# Designing a minibinder against an FtsX extracellular domain-containing protein

Our target was the FtsX extracellular domain-containing protein from Amycolatopsis taiwanensis.

Target sequence: MLVVSLRDDVTTAQRQSVEAKLRTLPGVRAIAFESRDAAYQRLRKELPDWDGRPADVHASYQVALTDGRAADSVRGEVVGMPGVDSVTARPSPSPTR

Starting binder: EIKVKASNKGLTVEVKEEGDYLKVKFKYKDKKGKEREYEVKFDVGEEIKRKKLKISELKQYIKKKGNRLAIAVMSKKGVLMWDVYDLPN

Predicted starting complex, target first:
């Protein structure tokens, strides 16, 4: 899964362009939008001792990939688009023993 | 090199810097008393470069509640990455 984080100053047009691009990419199975407020609320709930503010999180698209190997291609297509702050992969826990 | 080592209520956590990765290793006992050990690798290299940060400037918040483990990687410029994991029980 990839997280496409949007800049604080993203415009509606920019966000819509990012969403439309993601919907056209063959490696994308599904997308879900998470607003800054929703992200902040979710993080505060999980980490109540964190003293951060809403400005410390970004609105994002949560991108489910058809195959993990699509991650680099999808990132490359969107990371340079206006309004995109970052594109990060969500790592999975691996057993060590 | 181990950056942070902490233990609390049956959760042992070690955070280690390895190149462009922050590696978070954690150990706990499941409901049957079996010890489990997992590692999560956060690839932070692109983001610290883009935001002009050093990996040593990153902080981690880690909290386990039941079988849920929340991990956040933070900087002075905001949250870089975070996730919640459902651990085997």

Every structure and every verdict on binding here was predicted by computer, and none was measured.

## Round 1: E39P

With the starting binder as the template, E39P made the modelled interaction weaker. E39, on binder strand 4, had formed a backbone hydrogen bond with target S94. Proline made no lasting contact, and nearby binder E37 lost its hydrogen bonds to target T96. Proline has no amide hydrogen to donate, so it probably disrupted the pairing of the two backbones.

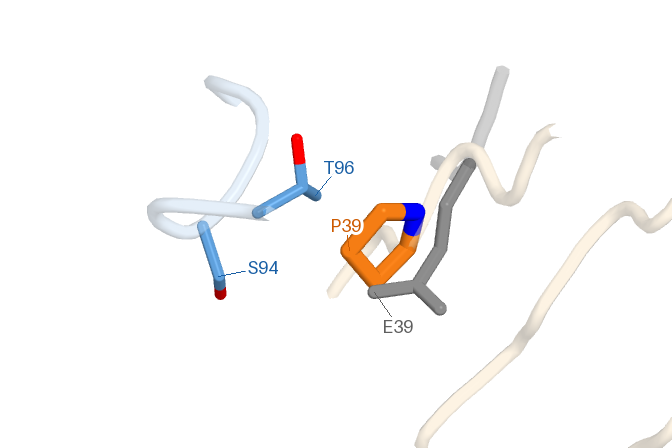
E39P beside target S94 and T96, with the old side chain in gray, the new one in orange and target residues in blue. Here and below, any dashes link polar atoms that lie close in one sampled model; the text counts only contacts that most of the models share.

## Round 2: D83R/Y85R

Putting D83R/Y85R into strand 7 gave a design that ranked far lower. In the template, D83 formed a salt bridge with target R90, while Y85 hydrogen-bonded to the backbone of target P91 and rested against P93. The mutant could not be placed reliably on the target, so repulsion between the new arginines and R90 remained only a plausible explanation.

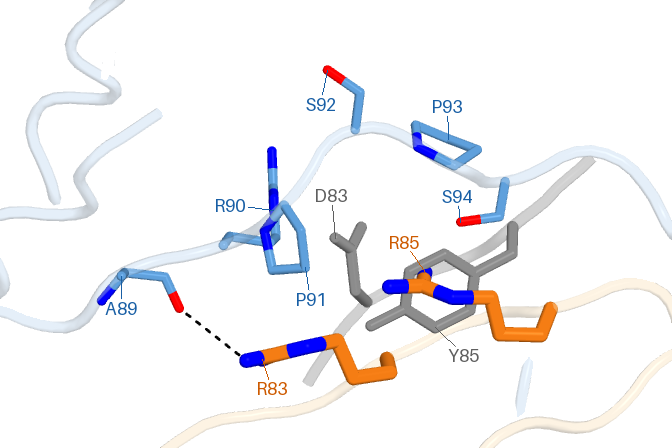
D83R/Y85R with the target stretch from A89 to S94.

## Round 3: E37Y/E39Y/R68Y

The modelled interface deteriorated with E37Y/E39Y/R68Y. Both strand 4 tyrosines kept their backbone pairing, and Y39 even lay along target S94 through T96. But position 37 gave up its other contacts with target T96 and its salt bridge to R97, while position 68, on strand 6, lost its salt bridge to target E46. The added packing apparently could not cover those losses.

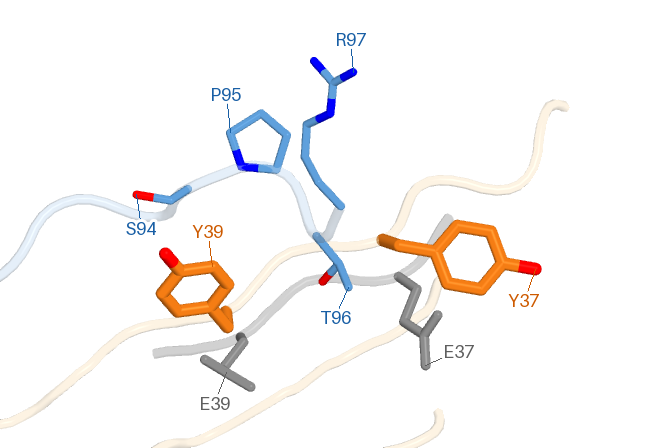
E37Y and E39Y alongside target S94, P95, T96 and R97.

## Round 4: V79F

The loop mutation V79F left the ranking about where it was, and was not kept. Valine had nestled against target W50 and V57 and paired its backbone with D56. Phenylalanine only grazed target T88 in an altered pose, while binder E39 and E47 found new contacts with target T96 and V87, respectively. Gains and losses may have cancelled.

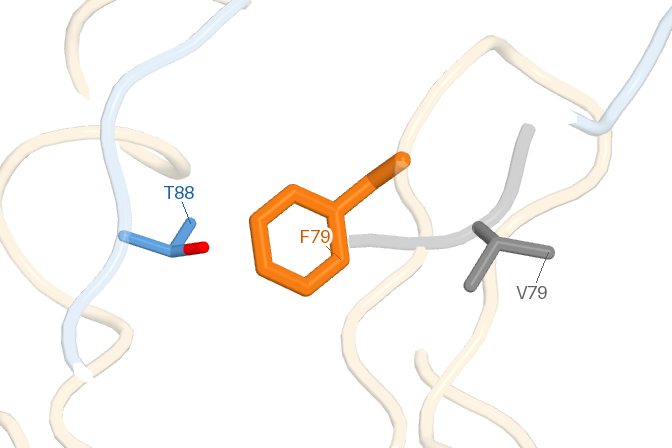
V79F near target T88, with the old binder superimposed on the new pose.

## Round 5: I62V

I62V, on strand 5, made no appreciable difference to the modelled interaction, so the template stood. Isoleucine and valine both merely brushed target L47, which suggested that the extra carbon had contributed little.

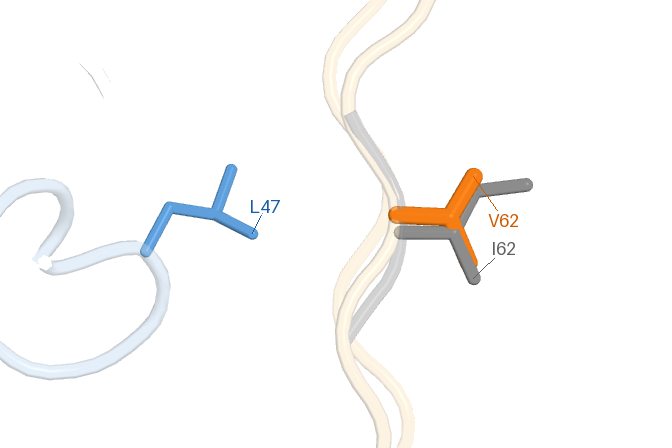
I62V next to target L47.

## Round 6: E47Q

With E47Q in helix 1, the modelled interaction got stronger, and this design became the template. Glutamate had leaned on target T88, whereas glutamine settled against S86. Notice that the mutation removed a negative charge while preserving size. That may have suited a stretch of target carrying the acidic D85, although the contacts alone did not establish a cause.

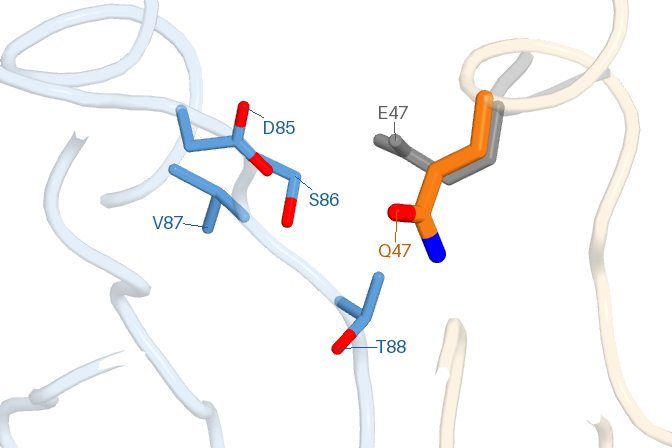
E47Q facing target D85 through T88.

## Round 7: K49H

K49H, also in helix 1, ranked about level with the template and was set aside. Neither lysine nor histidine engaged the target consistently, as one would expect for a position outside the interface.

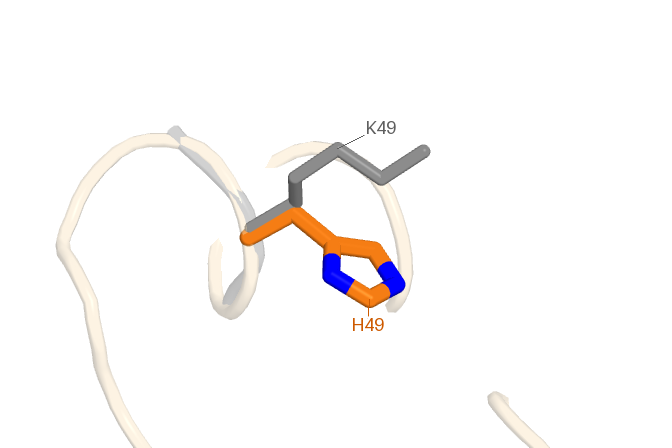
K49H, with no target residue near enough to draw.

## Round 8: E37K/Y38N/E46Q

E37K/Y38N/E46Q made the modelled interaction much weaker. On strand 4, K37 stayed paired with the backbone of target T96 and reached that of R97, but lost glutamate's other contacts. Y38 had spanned target P93, S94 and P95, while the smaller asparagine reached only S94. In helix 1, binder E46 lost its salt bridge to target R75 on becoming glutamine. Any of these losses could have contributed.

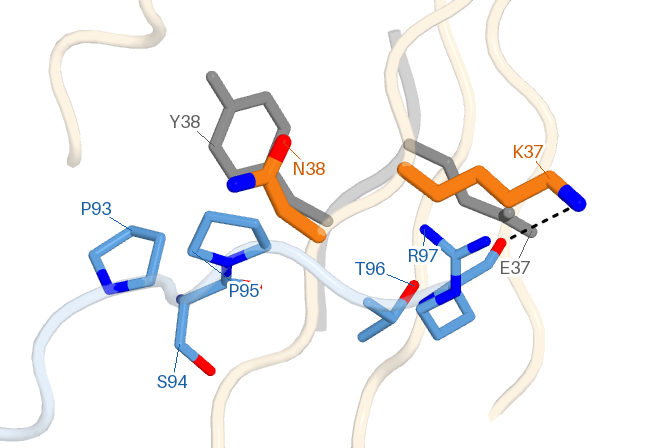
E37K and Y38N along target P93 through R97.

## Round 9: Y38D/D83Y

The pair Y38D/D83Y ranked lower than the template. Position 38 again let go of target P93 and P95, keeping only S94. On strand 7, Y83 exchanged the salt bridge with target R90 for packing against R90 and P91, plus hydrogen bonds to T88 and the A89 backbone. So new contacts were no guarantee of progress; the lost ring or the lost charge pair may have been worth more.

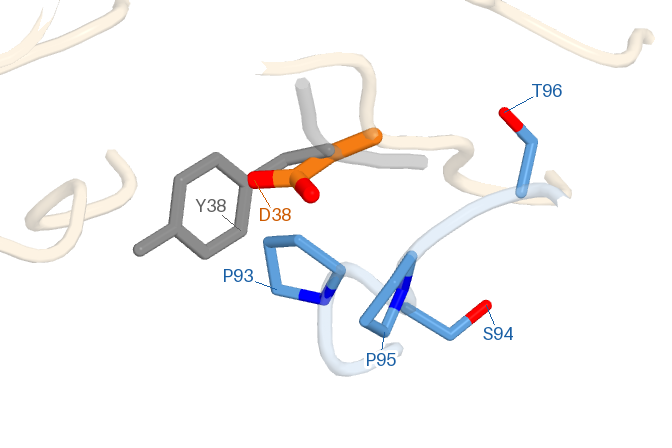
Y38D opposite target P93 through T96.

## Round 10: V40I/V73I/M81Q

The modelled interface improved with V40I/V73I/M81Q, and all three mutations entered the template. I40, on strand 4, met target P91 and P93 as valine had, perhaps filling the space more snugly. Position 73, on strand 6, remained out of contact, and Q81, on strand 7, touched target T88 as methionine had. Elsewhere, binder Q47 and Y61 gained hydrogen bonds to target S86 and D51, respectively. No single mutation could claim the credit.

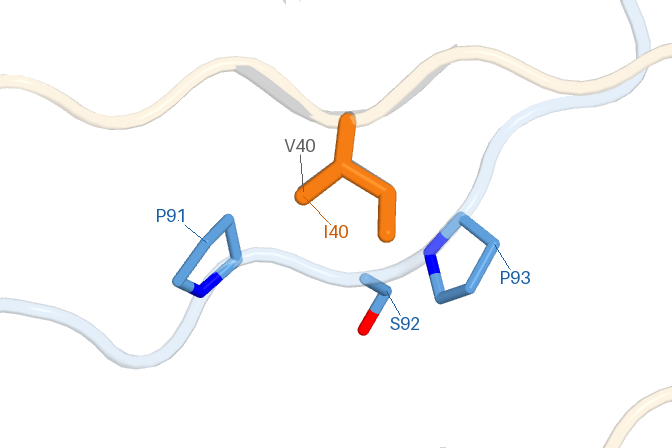
V40I against target P91, S92 and P93.

## Round 11: F26N/R50T/G78N

Under F26N/R50T/G78N, the modelled interface deteriorated sharply. R50, in helix 1, had hydrogen-bonded to the backbone of target D85, which threonine was probably too short to reach. F26, on strand 3, had only skimmed target P93, and asparagine lost even that; it may also have disturbed the binder's own packing. Loop residue N78 gained a hydrogen bond to target H58, without rescuing the combination.

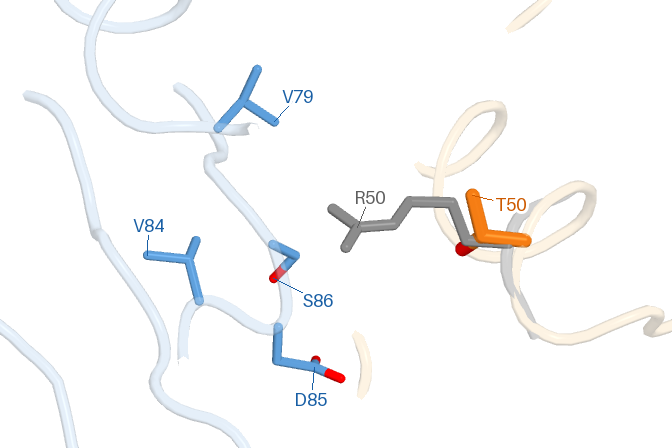
R50T with target V79, V84, D85 and S86.

## Round 12: F26W/I40E

F26W/I40E ranked far lower. The larger W26 did reach target P93, but position 40 lost that proline and retained only P91. Binder Q47 also let go of target S86 and T88. A likely problem was placing a charged carboxylate against nonpolar proline rings, though the bulky tryptophan could have shared the blame.

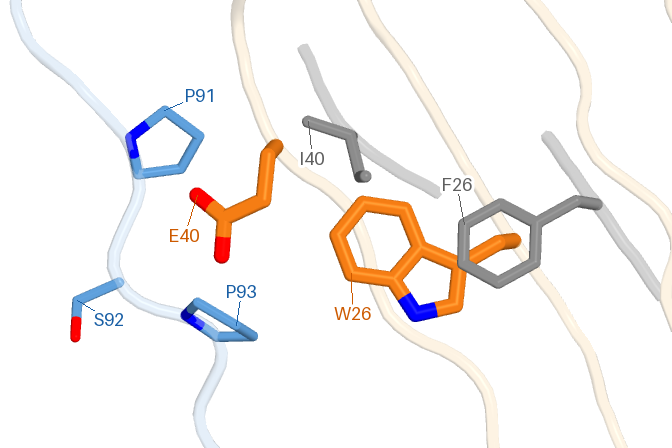
I40E and F26W around target P91, S92 and P93.

## Round 13: K31E/K64I/M74Q

K31E/K64I/M74Q ranked higher and became the new template. Position 31, in a loop, and position 64, on strand 5, had no persistent target contact before or after. On strand 6, methionine had simply rested against target D56, whereas glutamine's amide hydrogen-bonded to both W50 and D56. That was an attractive explanation, but M74Q was never tried alone, and contacts changed elsewhere too.

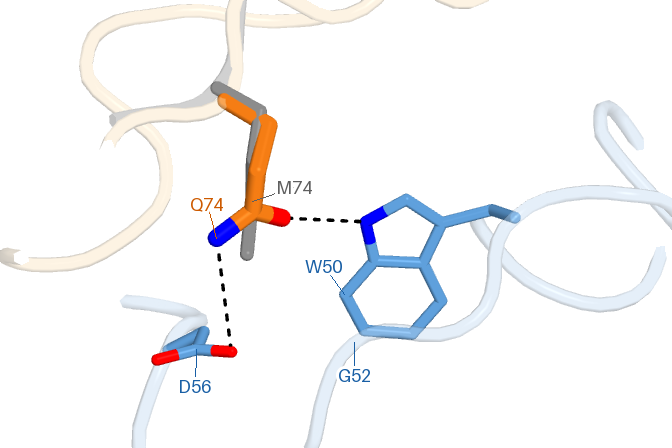
M74Q among target W50, G52 and D56.

## Round 14: E37G/E39M/A72Q

The modelled interaction became far weaker with E37G/E39M/A72Q. Strand 4 kept its backbone pairing, but the side-chain contacts that both glutamates had made with target T96 disappeared. On strand 6, A72 had scarcely reached target L47, while glutamine pressed against L43 and L47. Binder Y61 meanwhile lost target L47, D49 and D51, possibly because the longer side chain crowded it out.

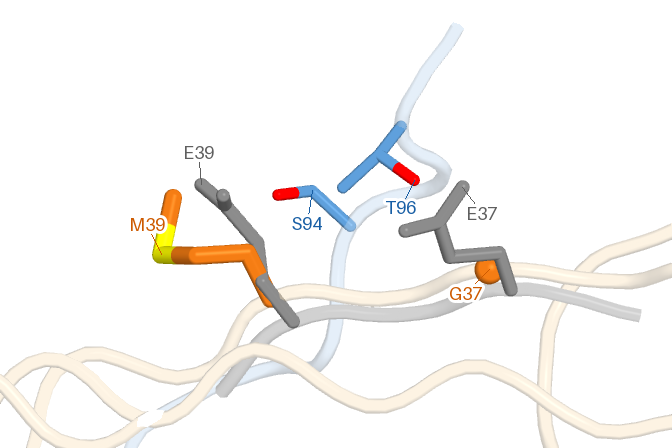
E37G and E39M beside target S94 and T96.

## Round 15: E39P/K51R

E39P/K51R caused a steep deterioration of the modelled interface. As in round 1, proline abolished the pairing with target S94, and binder E37 lost its hydrogen bonds to T96. In helix 1, position 51 switched its salt bridge from target D85 to D8, suggesting a shifted pose. Proline had already been harmful alone, but the arginine's share remained unknown.

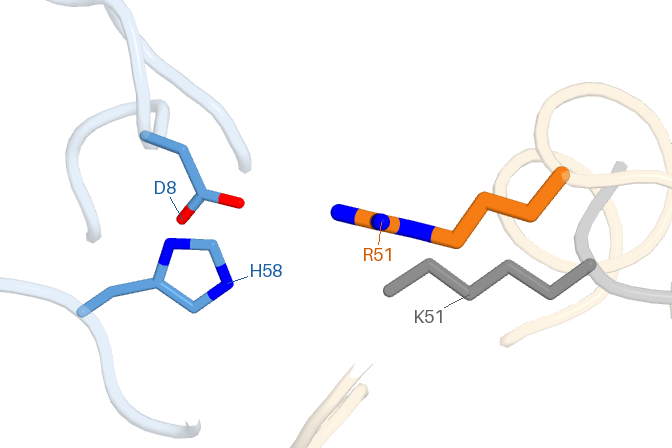
K51R with target D8 and H58, the old binder overlaid on the new pose.

## Round 16: E1S/Q60V

With E1S/Q60V, the modelled interaction grew stronger, and both mutations were carried forward. Neither the N-terminal residue nor position 60, on strand 5, held a target contact in either version. Elsewhere, binder S7 and Q47 gained hydrogen bonds to target D49 and S86, respectively, while binder D43 lost contacts. The contacts offered no direct explanation, though valine's preference for strands may have helped.

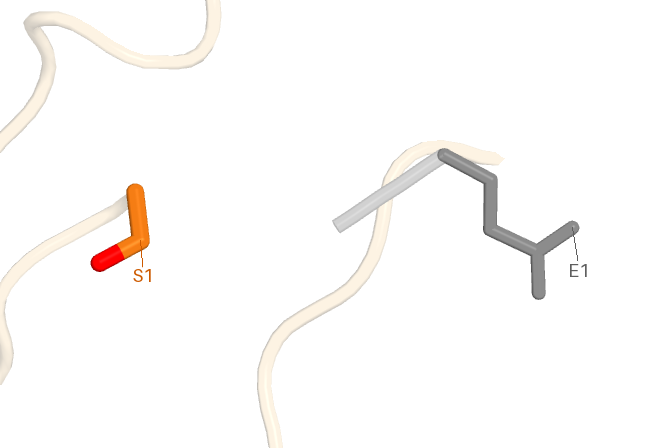
E1S, with the old binder superimposed on the new pose and no target residue within drawing range.

## Round 17: Y38I/A70L/W82E

Y38I/A70L/W82E ranked much lower than the template. On strand 7, W82 had covered target A39, R42 and L43. Glutamate kept L43 and formed a salt bridge with R42, but sat near the like-charged target E34. I38 traded target S94 and P95 for P93, while L70, on strand 6, touched target E46 and L47 as alanine had. Losing two aromatic surfaces and adding a repulsion plausibly outweighed the new salt bridge.

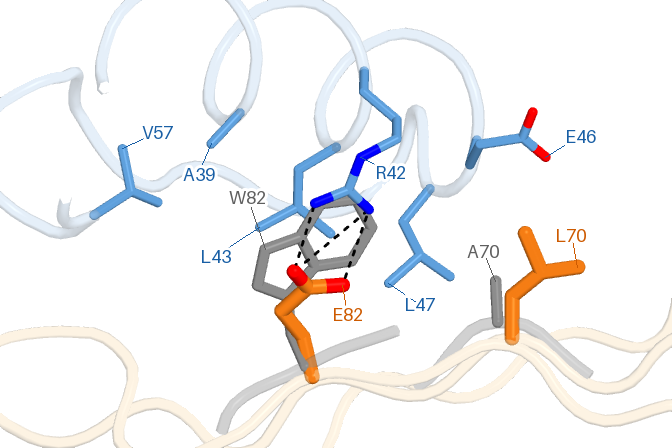
W82E and A70L facing target A39, R42, L43, E46, L47 and V57.

## The design carrying E1S/K31E/V40I/E47Q/Q60V/K64I/V73I/M74Q/M81Q

The best design was the template from round 16, which also carried the mutations of rounds 6, 10 and 13. It ranked far higher than the starting binder, and its interface was predicted with confidence.

Final sequence: SIKVKASNKGLTVEVKEEGDYLKVKFKYKDEKGKEREYEIKFDVGEQIKRKKLKISELKVYIKIKGNRLAIAIQSKKGVLQWDVYDLPN

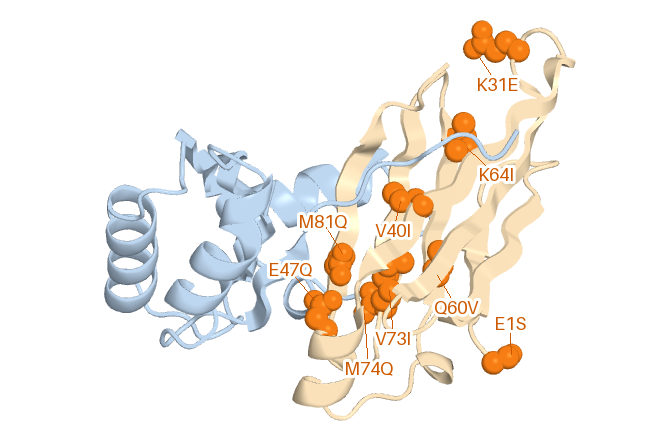
The whole final complex, with the target in pale blue, the binder in pale orange and side chains that differ from the start as orange spheres.

So what did this target want? Along its proline-rich tail, P91 through R97, the predictions favored a partner strand, with binder E37 and E39 pairing with the target backbone and touching T96 through their side chains. The target's prolines were best matched by aromatic or nonpolar residues: binder Y38, I40, F42 and Y85.

Around target A39 through D56, the predictions favored a large aromatic at binder position 82, tyrosine at 61, small residues at 70 and 72, and a hydrogen-bonding glutamine at 74. Along target D85 through R90, they favored neutral glutamine at binder position 47, basic R50 and K51 facing target D85, and acidic D83 engaging target R42 and R90.

The clearest thing to avoid was proline at binder position 39. Designs also ranked lower when they put a charge at 40 or 82, removed the ring at 38, shortened R50 or replaced D83. Those mutations all came in combinations, so the predictions pointed to a general preference more than to individual rules: keep the strand paired, cover the prolines with nonpolar side chains, and give the target's charges complementary partners.